Substitutions in a minibinder directed against RecX

The binder covers a largely helical surface of the regulatory protein RecX from an Actinomycetes bacterium, where nonpolar side chains lie among charged ones and short loops border the site.

Target sequence: MAIRPSARAPSEDGELSEAMHRAGKLLERRARSEFELRERLIGAGLDRSIVDQVVERLIEIRLIDDHAFALQWVTERSVRKGLAPAALIAELEAKGVSRDAAEGALEEAAVDEEAQAQEVAVRLSRKVAGRPAAIQAARLRDMLARRGFSPEAAMAGVRAVLPPDGWD

Starting binder sequence: MSYPLDPSERRAIAELRAILRRARRGGRTRRARERARAEMAEVVARYDAESPRVLFFYPYFLSSLSSDDDDDD

Target residues M20, A23, L27, L58, I61 and L63 form a hydrophobic patch, flanked by H21, K25 and E28. The 73-residue binder lays its third helix across this patch, while its N-terminal loop reaches target A31, D65 and A68. All structures and outcomes are computed by prediction, not measured in an assay. Each round makes three substitutions in the parent sequence, the best design so far, and is judged against it. Substitutions always refer to the binder.

1. R31E, S51D and D69E together are predicted to be strongly deleterious, leaving no reliable binding pose. Binder R31 and S51 have no stable target contact in the parent, and D69 only grazes target K25, so the contacts do not explain the loss. The parent is kept.

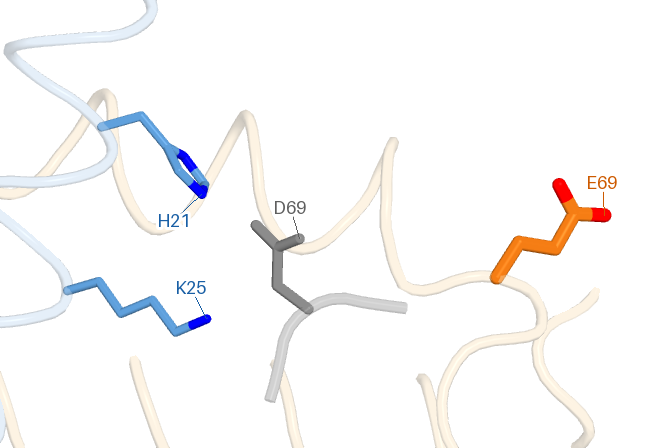
D69E near target H21 and K25, overlaid on the parent pose, with the old side chain gray, the new one orange and target residues blue. Dashes in these pictures mark polar contacts in a single prediction; the discussion ignores those that don't recur across predictions.

2. P4E, S63G and D72P are predicted to diminish binding and are discarded. Binder position 4 loses its packing against target A31, glycine cannot keep the hydrogen bond from S63 to target H21, and position 72 gives up a glancing contact with target R29. Binder Y3 also loses its hydrogen bond to the target D65 backbone. These peripheral losses seem to outweigh a new contact between binder F56 and target G24.

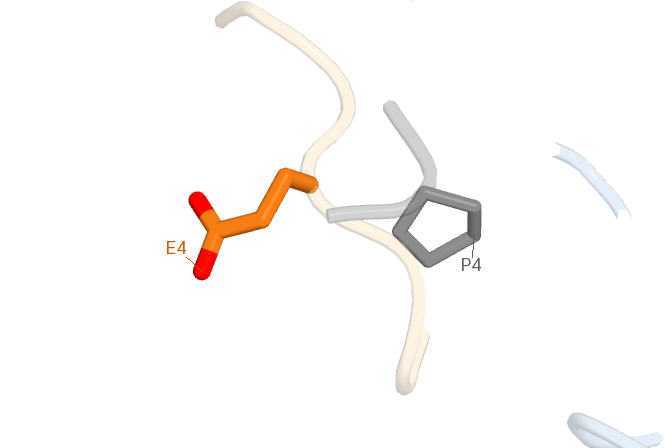
P4E, with the old binder laid onto the new pose and no target residue close enough to draw.

3. With F56M, Y60Q and D71Q, binding is predicted to diminish sharply, and the parent stands. Binder F56 normally sits among target M20, A23, L58, I61 and L63, while Y60 lies over H21, G24, K25 and E28. No dependable pose survives, probably because flexible chains replace two broad rings. D71 scarcely reaches target R29.

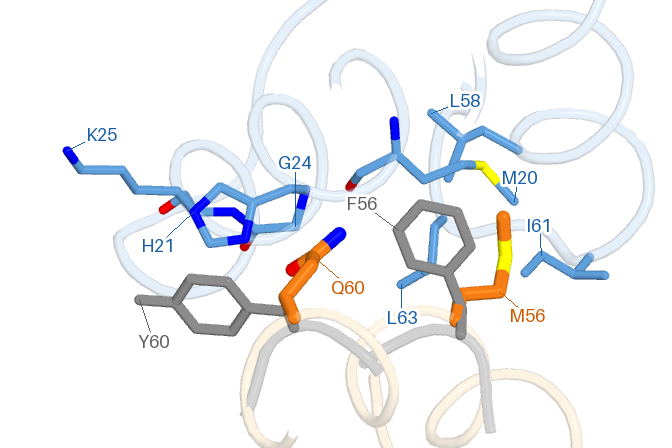
F56M and Y60Q overlaid on the parent pose, near target M20, H21, G24, K25, L58, I61 and L63.

4. The set P52F, R53Q and Y60L is predicted to be highly deleterious and is dropped. In the parent, binder P52 rests on target I61, and R53 hydrogen-bonds to the I61 backbone while leaning on L63. Disturbing this pair, or losing the flat ring of Y60, could account for the lack of a credible pose.

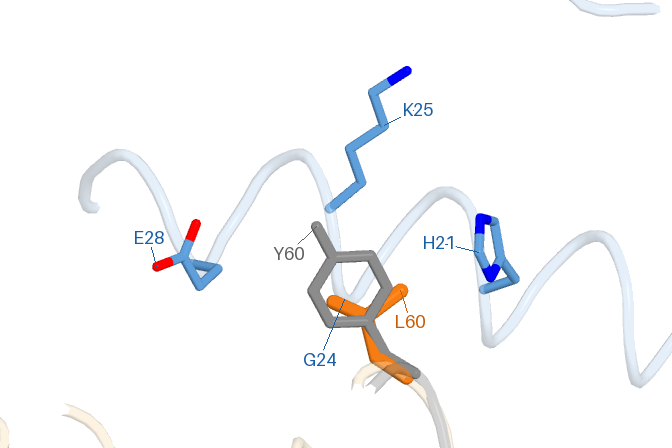
Y60L overlaid on the parent pose, beside target H21, G24, K25 and E28.

5. Y3P, A45R and F57Y are predicted to diminish binding greatly, so none is kept. Binder Y3 contacts target A31, D65, A68 and F69 and hydrogen-bonds to the backbone of L63 and D65. F57 covers target G24, L27, E28 and L63, whereas A45 has no lasting contact. Two contact sites change at once, and without a trustworthy pose their effects cannot be separated.

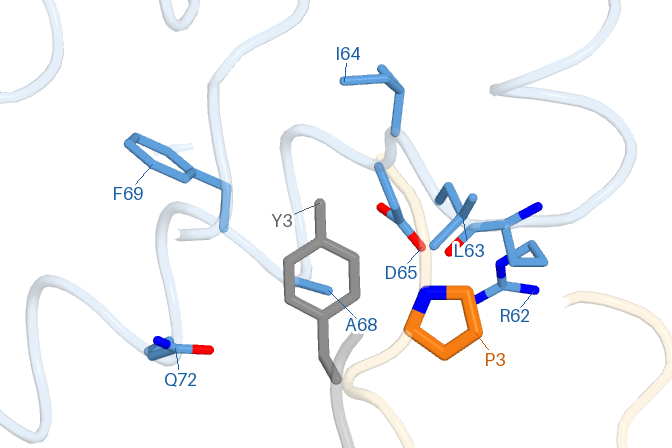
Y3P overlaid on the parent pose, near target L63, D65, A68 and F69.

6. Combining Y3P, P4T and R31E is predicted to be beneficial, and all three enter the parent sequence. Binder P3 retains only the contact with target A68. However, T4 trades proline's contact with target A31 for packing on R62 and D65 and a hydrogen bond to the R62 backbone, and binder L5 now meets target L63. Threonine offers hydrogen-bond donors that proline lacks, which may compensate for the tyrosine. E31 stays off the interface, and neither it nor Y3P is invariably harmful, despite rounds 1 and 5.

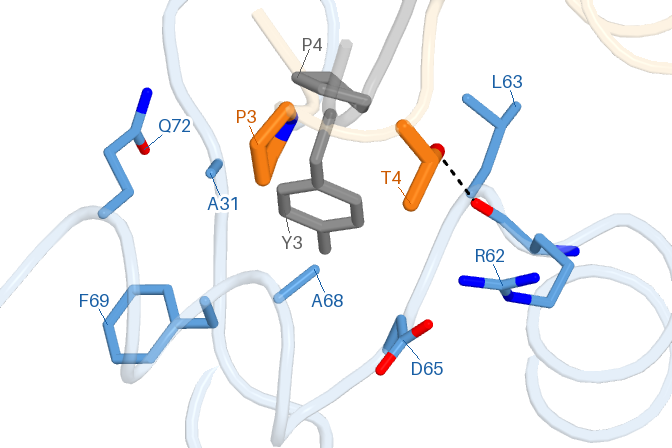
Y3P and P4T near target A31, R62, L63, D65 and A68.

7. S2P, P59N and D69E are predicted to boost binding and are carried forward. Where binder S2 only brushed the target, P2 packs against L27 and L63, although binder L5 loses its packing on L63 and target G24 passes from binder F57 to F56. A rigid, nonpolar ring plausibly suits the two leucines. Positions 59 and 69 make no stable contact before or after, but indirect effects remain possible, including those of removing a proline from the third helix.

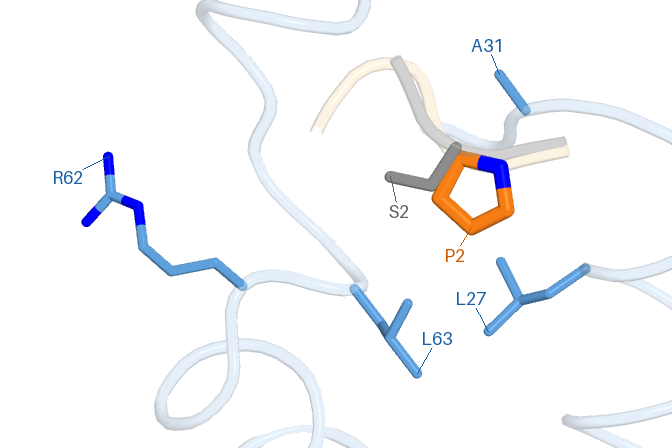
S2P beside target L27, A31, R62 and L63.

8. R53Y, F57P and Y60F are predicted to be severely deleterious, and the parent is unchanged. No convincing pose remains. Proline removes the ring that covers target L27, E28 and L63 and may distort the binding helix. The same variant gives up the arginine next to target I61 and the hydroxyl of binder Y60, so the cause is uncertain.

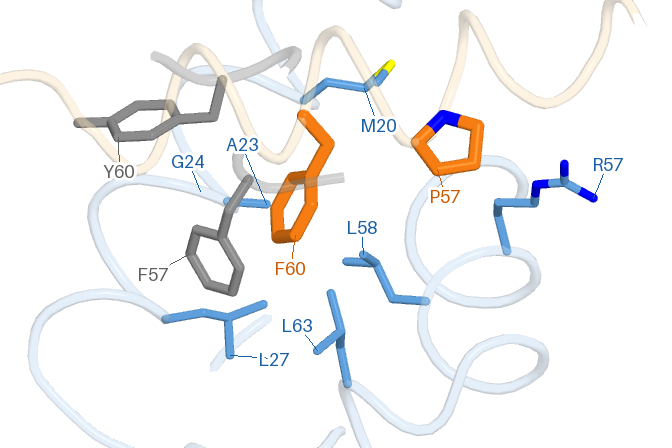
Y60F and F57P, with target residues including M20, G24, L27 and L63.

9. For M1D, F57Y and F61N, the predicted effect is deleterious, and they are set aside. Binder M1 and F61 both pack on target E28 in the parent, whereas D1 only skims it and N61 has no stable contact. Y57 keeps target L63 but loses L27 and E28, and binder F56 loses target A23. Binder Y60 gains a hydrogen bond to E28, apparently too little to offset the reduced packing and an acid placed near that glutamate.

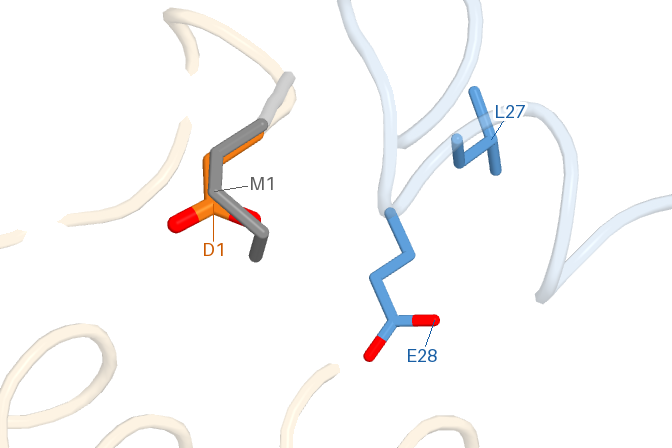
M1D near target L27 and E28.

10. R17I, R53M and S64A bring a steep predicted fall in binding and are not retained. Isoleucine cannot form the salt bridge that binder R17 makes with target E28, and methionine lacks the polar tip with which R53 probably holds the target I61 backbone. Either loss might explain why no pose is reliable. S64 makes only marginal contact with target H21.

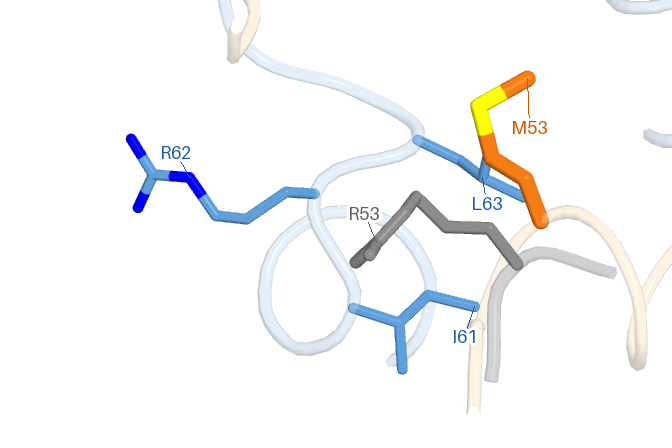
R53M overlaid on the parent pose, beside target I61, R62 and L63.

11. P3Q, L5I and F56M are predicted to be strongly deleterious, leaving the parent in place. Binder P3 now rests on target A31, A68 and Q72, while L5 only grazes L63. The pose becomes uncertain, as in round 3, perhaps because methionine fills the hydrophobic patch poorly, though glutamine may also loosen the loop.

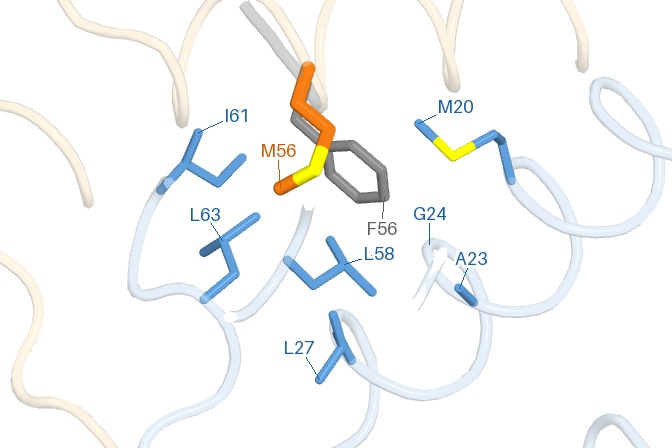
F56M overlaid on the parent pose, among target M20, A23, G24, L58 and L63.

12. Together, R17Y, R53N and F56M are predicted to diminish binding drastically and are discarded. The variant, which has no dependable pose, removes the charge paired with target E28, shortens the side chain next to I61 and takes the ring out of the hydrophobic patch. Any of these could contribute.

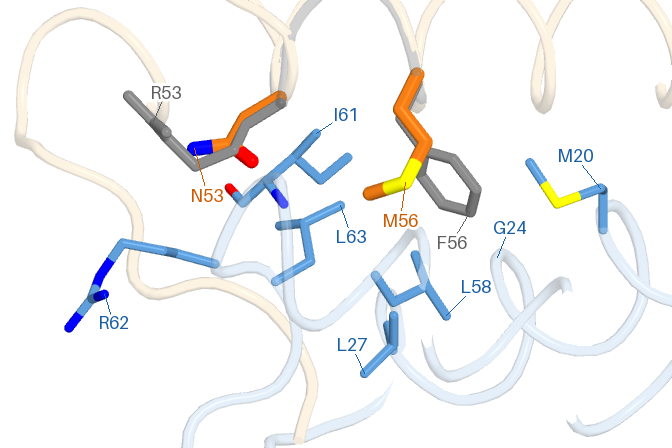
F56M and R53N overlaid on the parent pose, near target M20, L58, I61 and L63.

13. T4S, F56W and S64T are predicted to be deleterious, and the parent is retained. Binder S4 keeps the hydrogen bond to the target R62 backbone but, lacking threonine's methyl group, no longer packs on D65. W56 reaches target V54 and I61 while leaving A23 and G24, suggesting that the larger ring sits differently in the patch. At target E28, binder Y60 gains a hydrogen bond and R17 loses packing. Position 64 remains marginal.

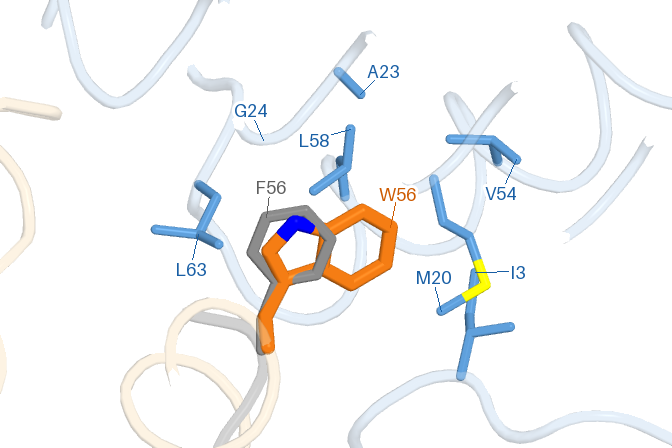
F56W among target M20, A23, G24, V54, L58 and L63.

14. A large drop in binding is predicted for P3V, F57N and Y60K, which are not adopted. Asparagine is small and polar for the surface of target L27 and L63, and lysine replaces a ring with a positive charge beside target K25. These changes, along with the loss of proline against target A68, may explain the absence of a credible pose.

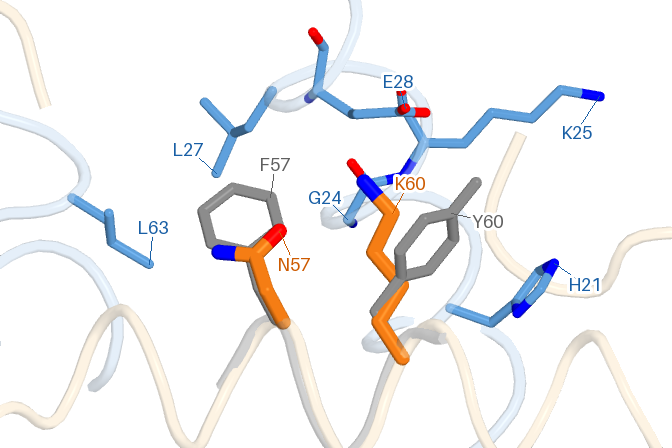
Y60K and F57N overlaid on the parent pose, near target H21, K25, L27, E28 and L63.

15. P3R, F56M and S63P are predicted to be highly deleterious and are dropped. Arginine brings bulk beside target A31 and A68, and proline removes the serine hydroxyl available to target H21. Like every variant containing F56M, this one has no reliable pose, although that substitution is never tested alone.

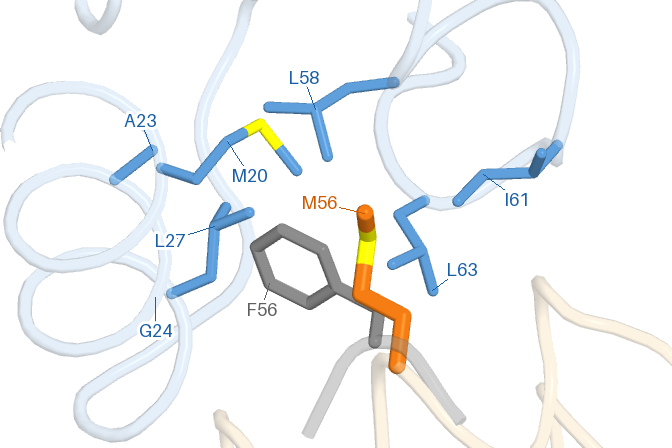
F56M overlaid on the parent pose, near target M20, A23, L27, L58 and L63.

The best design is that of round 7, carrying S2P, Y3P, P4T, R31E, P59N and D69E. It is predicted to bind far better than the starting design, and its interface is modelled with confidence.

Final binder sequence: MPPTLDPSERRAIAELRAILRRARRGGRTREARERARAEMAEVVARYDAESPRVLFFYNYFLSSLSSDEDDDD

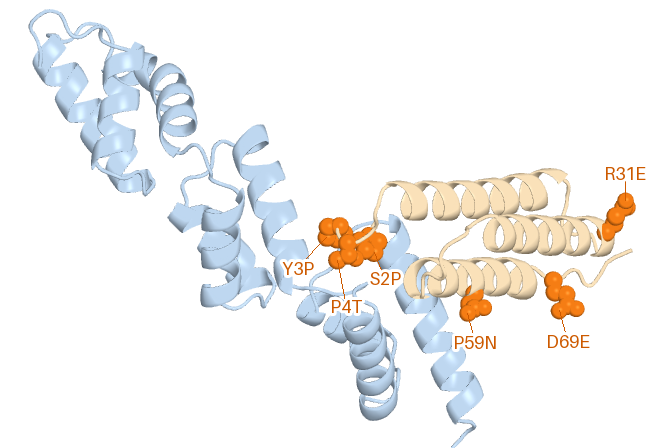
The final complex, with the target pale blue, the binder pale orange and side chains that differ from the start shown as orange spheres.

Because substitutions always come in groups, preferences at single positions are inferences. The predictions favor an aromatic face on the binder's third helix, with phenylalanine at 56 and 57 over the target's hydrophobic patch, tyrosine at 60 across G24 and K25, and phenylalanine at 61 against E28. Around it, they favor arginine at 17 to pair with target E28, arginine at 53 for the I61 backbone, and serine at 63 for H21. In the N-terminal loop, they favor prolines at 2 and 3 against target leucines and alanines, and threonine at 4 against R62 and D65. They argue against methionine or tryptophan at 56, replacing F57, Y60 or either arginine, adding proline within the binding helix, and placing an acid near target E28.